# A nanobody against a bacterial helix-turn-helix protein

The starting design was a 115-residue nanobody (VHH), modelled against a bacterial helix-turn-helix domain-containing protein. It sat along the helix near the target's N-terminus and reached the loop that follows.

Target sequence: MEIKDIIKHIHCYMELQNNAERITQEDMAKRIGISKRAYSEYYRGNNKPLGMKVLLRMLNKLTNDEIIKIVRMWQEDETRGRKREKKEKII

Starting design: QVQLQESGGGLVQAGGSLRLSCAVSGITSDDYKGYWYRQAPGKQRELVAIITRTGFAVYADSAKGRFTISRDNTKNTVYLQMDNLKPEDTAVYYCNALYNDEEYWGQGTQVTVSS

Numbering is sequential along each chain and follows no antibody scheme. All structures, and all judgments of whether binding rose, fell or held, were computed rather than measured.

In the binder's CDR1, D31 and K33 formed salt bridges with target K8 and E15. CDR2 lay along the helix from target E2 to Y13, framework L47 rested on target A20, and binder Y35, N96, L98 and E103 gathered around target R22. Each variant was built on and compared with the best design so far, called the reference.

## CDR2 and the contacts around target R22

Binder R53, in CDR2, formed salt bridges with target E2 and D5 while lying near the like-charged K4. R53T was evaluated for its effect on binding, and the prediction was unfavorable. The variant could not be placed confidently on the target. Threonine is short and neutral, so losing the bridges probably cost more than relief from K4 returned.

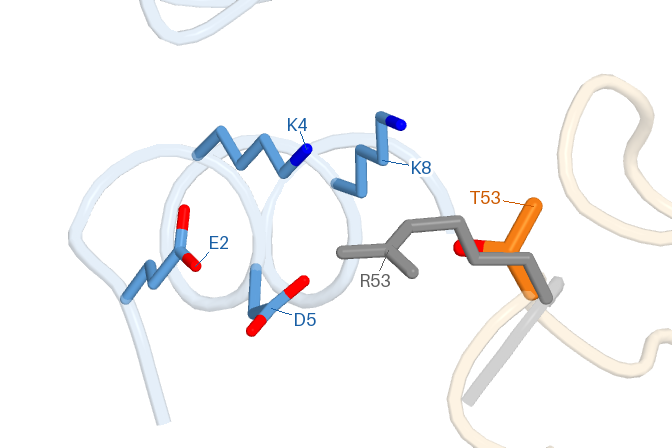
R53T is shown with the old side chain in gray, the new one in orange, and target E2, K4, D5 and K8 in blue. In every panel, a dashed line is a polar contact in that particular model; the text follows the consensus of the predictions, so the two can differ.

The next variant combined R53Y with Y35W in CDR1, where the tyrosine hydrogen-bonded to target E15 and R22 and leaned against R22. Introducing the pair brought a predicted decline in binding. No reliable pose emerged. Either the missing charge at 53 or the bulkier ring at 35 could have been responsible.

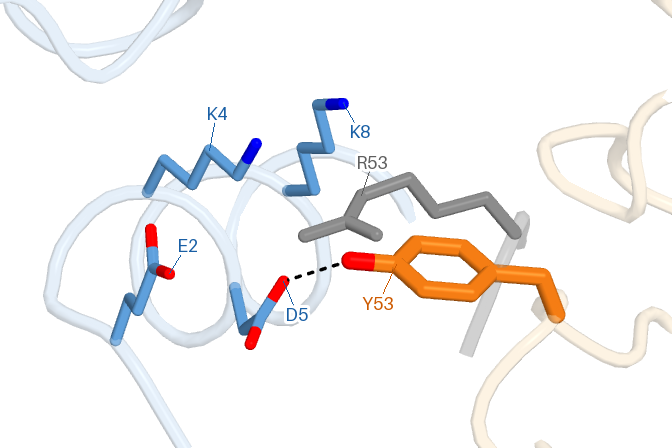
R53Y is shown beside target E2, K4, D5 and K8.

R53I again replaced the bridging arginine, while F56L changed a CDR2 ring that lay against target H9, Y13 and M73. The predicted outcome was a large loss of affinity. The binding mode was uncertain, but removing a charge and an aromatic surface together plausibly loosened CDR2 at two points.

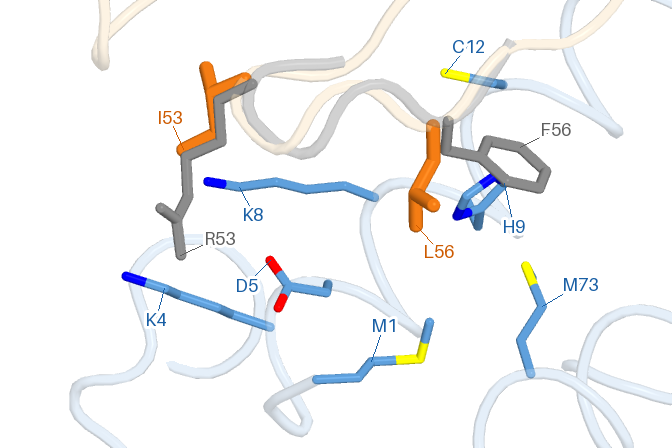
F56L and R53I are shown with nearby target residues, including D5, H9 and M73.

V58I altered a CDR2 residue touching target Y13, and E103D shortened a CDR3 residue that lay against target R22 and formed a salt bridge with it. The result was predicted to be a poorer binder than the reference. With no dependable pose, contacts could not explain why two such conservative substitutions fared this way.

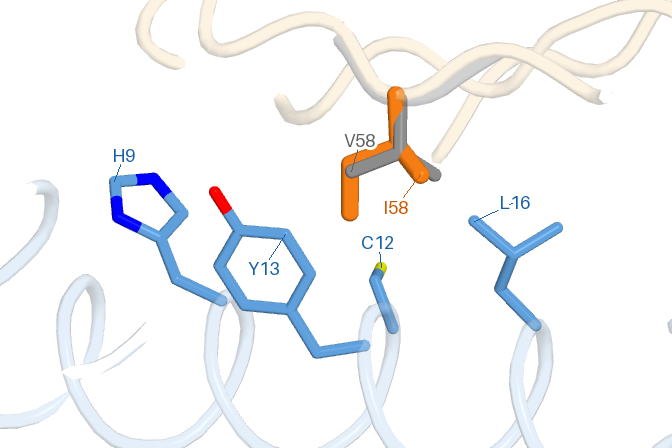
V58I is shown with target H9, C12, Y13 and L16.

E102Q removed a CDR3 charge that had no stable partner on the target. Against the reference, predicted binding was about a tie. Q102 also found no partner, which suggested a position with little role in the interface. Binder V58 picked up contact with target C12, but the substitution was not kept.

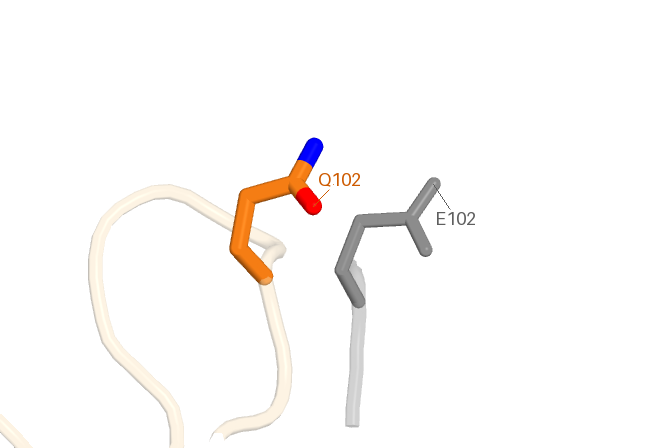
E102Q is shown with no target residue close enough to draw.

## The patch around target C12 and Y13

F56Y added a hydroxyl to the ring on target H9, Y13 and M73, and Y59M replaced a CDR2 residue that only grazed target L16. The model said the pair weakened the interface. It gave no trustworthy pose. A hydroxyl may be awkward in this largely nonpolar patch, although Y59M could also have contributed.

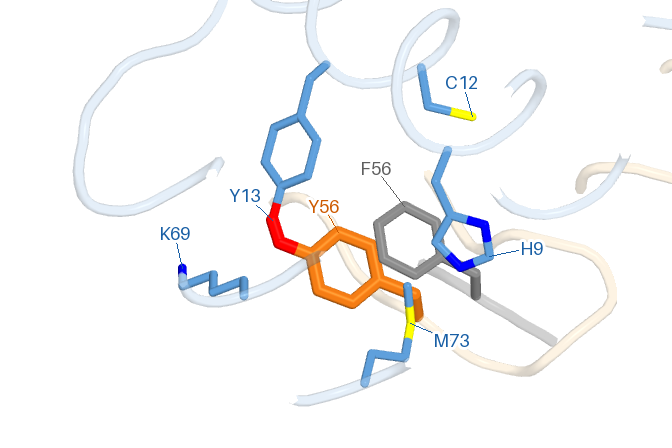
F56Y is shown among target H9, C12, Y13, K69 and M73.

V58Y enlarged the residue touching target Y13, while L98T shortened a CDR3 side chain resting on target R22. Their effect on binding was computed, and the call was unfavorable. The complex was poorly defined, leaving crowding at 58 and lost packing at 98 as possible causes.

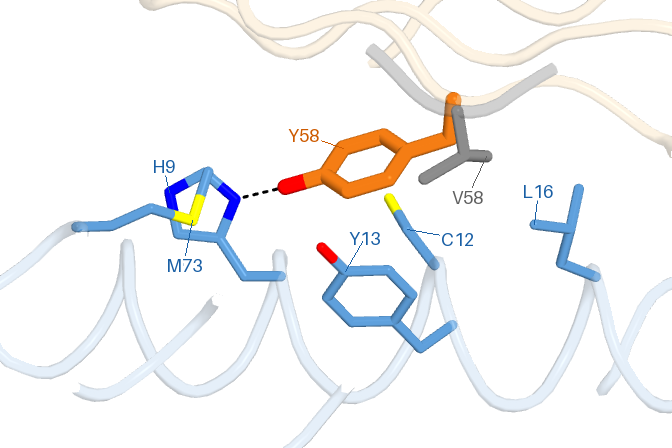
V58Y is shown with target H9, C12, Y13, L16 and M73.

F56T, on its own, replaced the ring covering target H9, Y13 and M73. Introducing it gave a decline in predicted binding. No convincing pose was found, but this single substitution suggested that the patch needed a broader nonpolar surface than threonine offers.

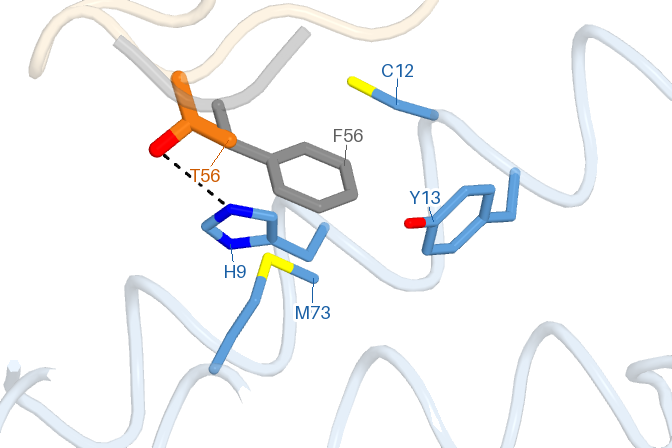
F56T is shown with target H9, C12, Y13 and M73.

V58L, at the contact with target Y13, came with E103D, at the salt bridge to target R22. The predicted outcome was a gain of affinity. L58 reached target C12 and L16 as well as Y13, while D103 kept the bridge but no longer packed against R22. Binder Y37, in the framework, gained a hydrogen bond to R22, and Y35 lost its bonds to target E15 and R22.

The earlier V58I variant also carried E103D, so leucine was preferred to isoleucine in that background, perhaps because it branches farther from the backbone and fitted the helix better. The contribution of E103D itself remained unknown. Both substitutions entered the new reference.

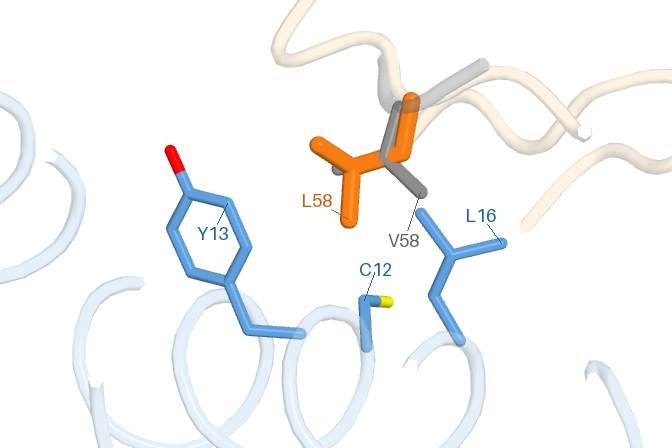
V58L is shown with target C12, Y13 and L16.

## CDR1 and its neighbors in CDR3

Y35F removed the hydroxyl from a binder residue that now only rested against target R22. The variant was expected to bind less well than the reference. F35 kept that contact, while binder F56 lost one with target K69 that it had made in the reference. The local contacts did not explain the decline, though the hydroxyl may have remained useful in these polar surroundings.

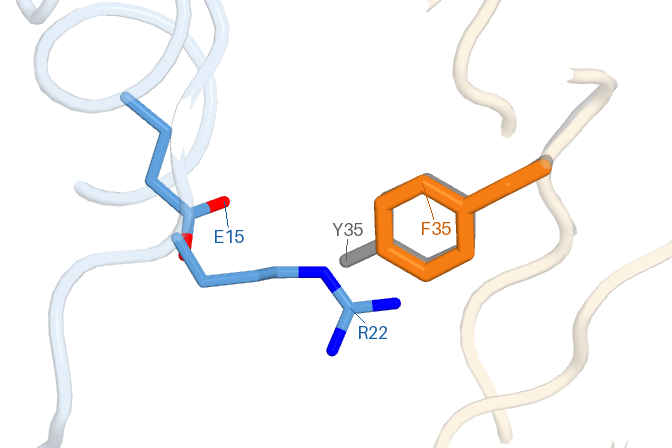
Y35F is shown with target E15 and R22.

D31S and D101P each removed an acidic side chain. In the reference, D31 formed salt bridges with target K4 and K8, while D101 in CDR3 bridged to target R44 and hydrogen-bonded to Q25. In predicted binding, the advantage went to the reference by a wide margin. The variant had no settled pose. Lost charge pairing was a likely cause, and proline may also have distorted CDR3.

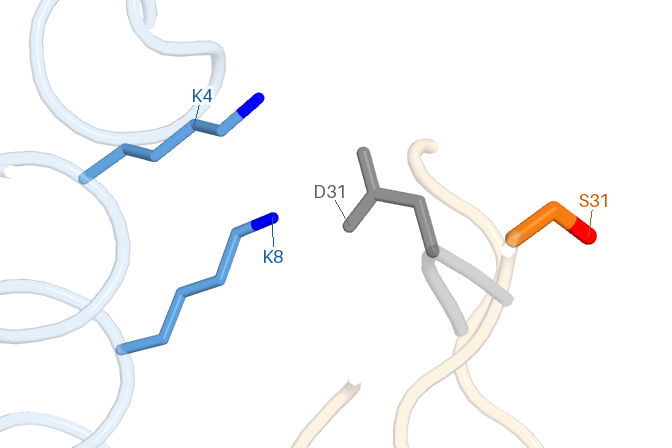
D31S is shown with target K4 and K8.

Y35F, beside target R22, was next paired with D101N, which neutralized the partner of target Q25 and R44. The model said this greatly weakened the interface. No reliable placement was obtained. Since Y35F alone had cost less, the charge at 101 probably mattered in this background.

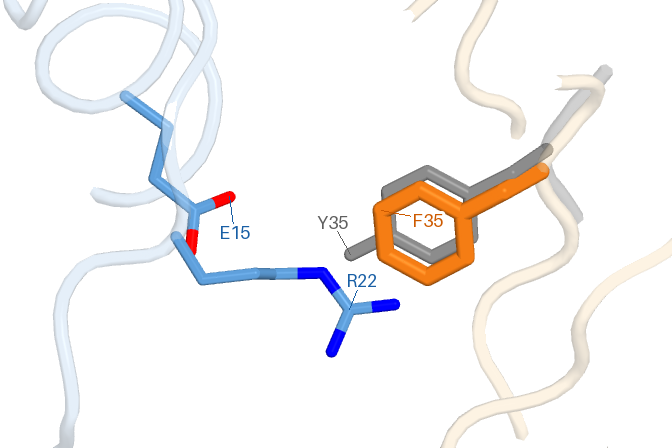
Y35F is shown near target E15 and R22.

D31Y replaced the acid facing target K4 and K8, and Y35Q replaced the ring against target R22. When binding was evaluated, the prediction was strongly unfavorable. The pose was unresolved. Tyrosine cannot supply aspartate's charge and glutamine lacks an aromatic face for arginine, so both may have contributed.

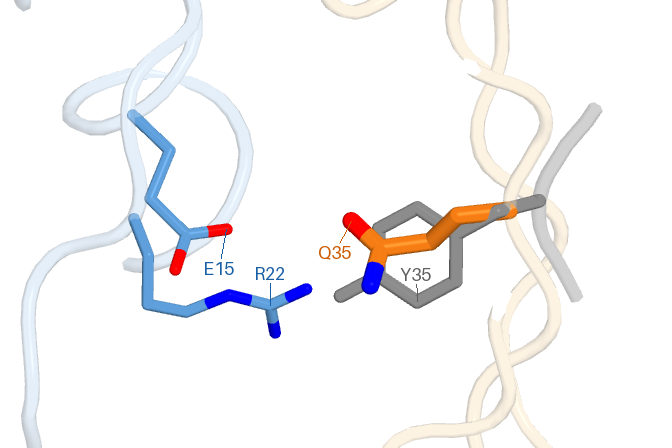
Y35Q is shown with target E15 and R22.

## Along the target's N-terminal helix

I50W enlarged a CDR2 residue on target C12, while L58M changed the leucine spanning target C12, Y13 and L16. The prediction was a large loss of affinity. The binder could not be positioned with confidence. Tryptophan may have been too bulky beside the helix, but its effect could not be separated from that of methionine.

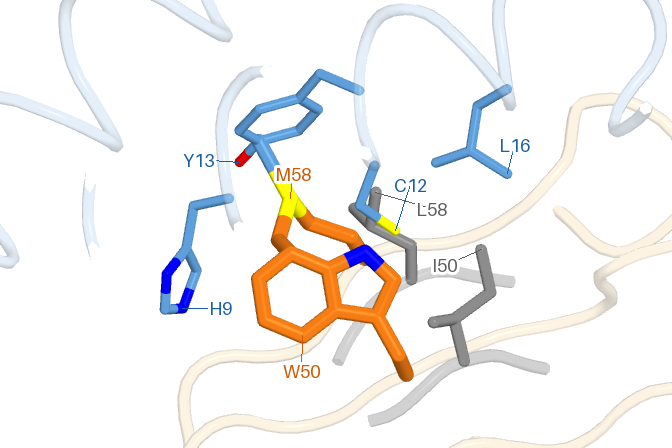
L58M and I50W are shown with target H9, C12, Y13 and L16.

D31T removed the charge paired with target K4 and K8, and F56N replaced the ring against target H9, Y13, K69 and M73. This was predicted to be a far poorer binder than the reference. No firm pose emerged, but the result matched every earlier variant that gave up either the acid or the phenylalanine.

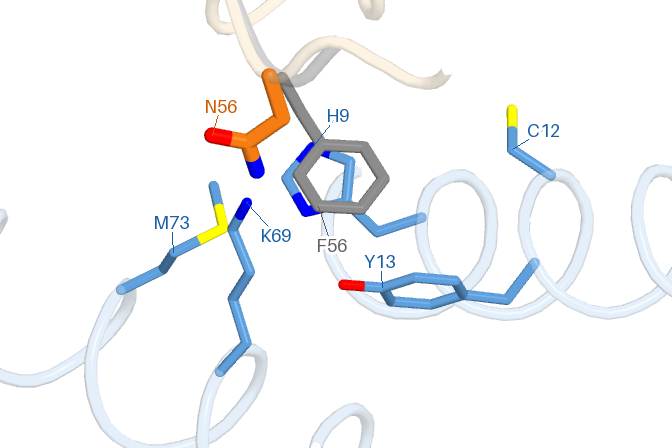
F56N is shown with target H9, C12, Y13, K69 and M73, with the variant laid onto the reference's pose.

## The CDR3 and CDR1 loops

Y99D put an acid at a CDR3 position with no persistent target contact. Against the reference, the predicted advantage in binding went to the variant. D99 made no lasting contact either. Elsewhere, binder Y35 regained its hydrogen bond to target E15, and binder N100 gained one to target Q25. Binder F56 lost target K69, and binder D31 came near the like-charged target D5.

The benefit was presumably indirect, through loop shape or longer-range electrostatics. Y99D was carried forward.

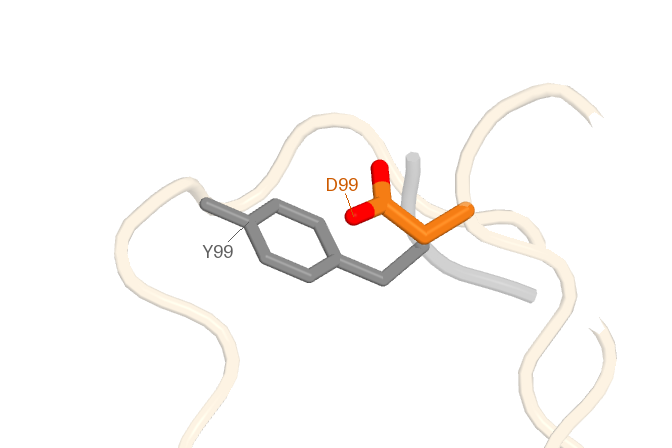
Y99D is shown with no target residue near enough to draw.

K33I and G34S changed adjacent CDR1 residues. K33 had touched target C12 and formed a salt bridge with E15, whereas G34 had no regular target contact. The model said the pair strengthened the interface. I33 packed against target K8 and C12, S34 found no steady partner, and binder F56 recovered target K69.

Nonpolar packing may have outweighed the lost bridge, or serine may have steadied the backbone. Neither substitution was tested alone, and both were kept.

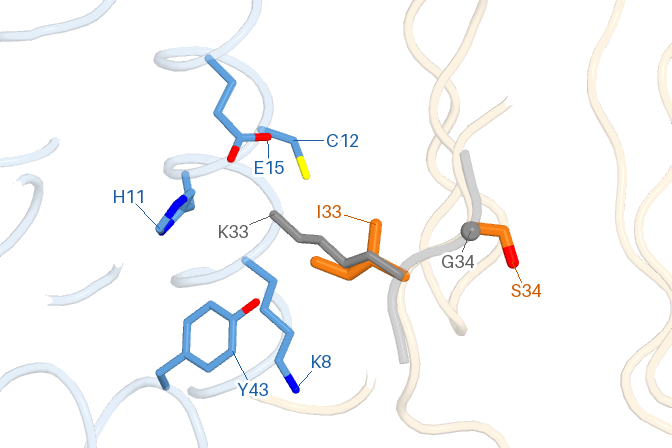
K33I and G34S are shown with target K8, H11, C12, E15 and Y43.

## The whole interface

The best design carried K33I, G34S, V58L, Y99D and E103D. It was predicted to bind far better than the starting design, and its interface was modelled with confidence.

Final design: QVQLQESGGGLVQAGGSLRLSCAVSGITSDDYISYWYRQAPGKQRELVAIITRTGFALYADSAKGRFTISRDNTKNTVYLQMDNLKPEDTAVYYCNALDNDEDYWGQGTQVTVSS

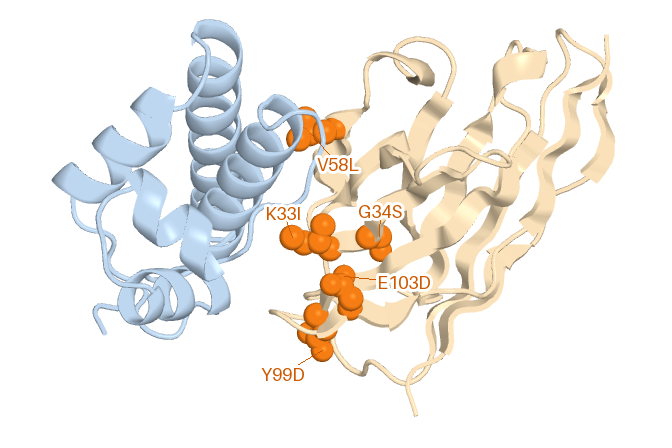
The final complex is shown with the target in pale blue, the binder in pale orange, and side chains that differ from the start as orange spheres.

The predictions favored complementary charges at the start of the target helix, with binder D31 facing K4 and K8, and binder R53 facing E2 and D5. Binder T52 and T54, never varied, hydrogen-bonded to target H9. Around target C12 and Y13, the preference was for well-fitted nonpolar side chains: phenylalanine at binder position 56, leucine at 58, and isoleucine at 50 and 33, the latter alongside S34.

Target R22 was best served by a tyrosine at binder position 35, hydrogen bonds from Y37 and N96, and an acid at 103. Aspartates at 99 and 101 also appeared favorable, although neither was among the final direct contacts.

The predictions argued against removing the charges at 31, 53 or 101, replacing Y35 or F56, and placing large aromatic rings at 50 or 58. Several of these cautions rested only on paired substitutions, while those for R53, F56 and Y35 also had support from single ones.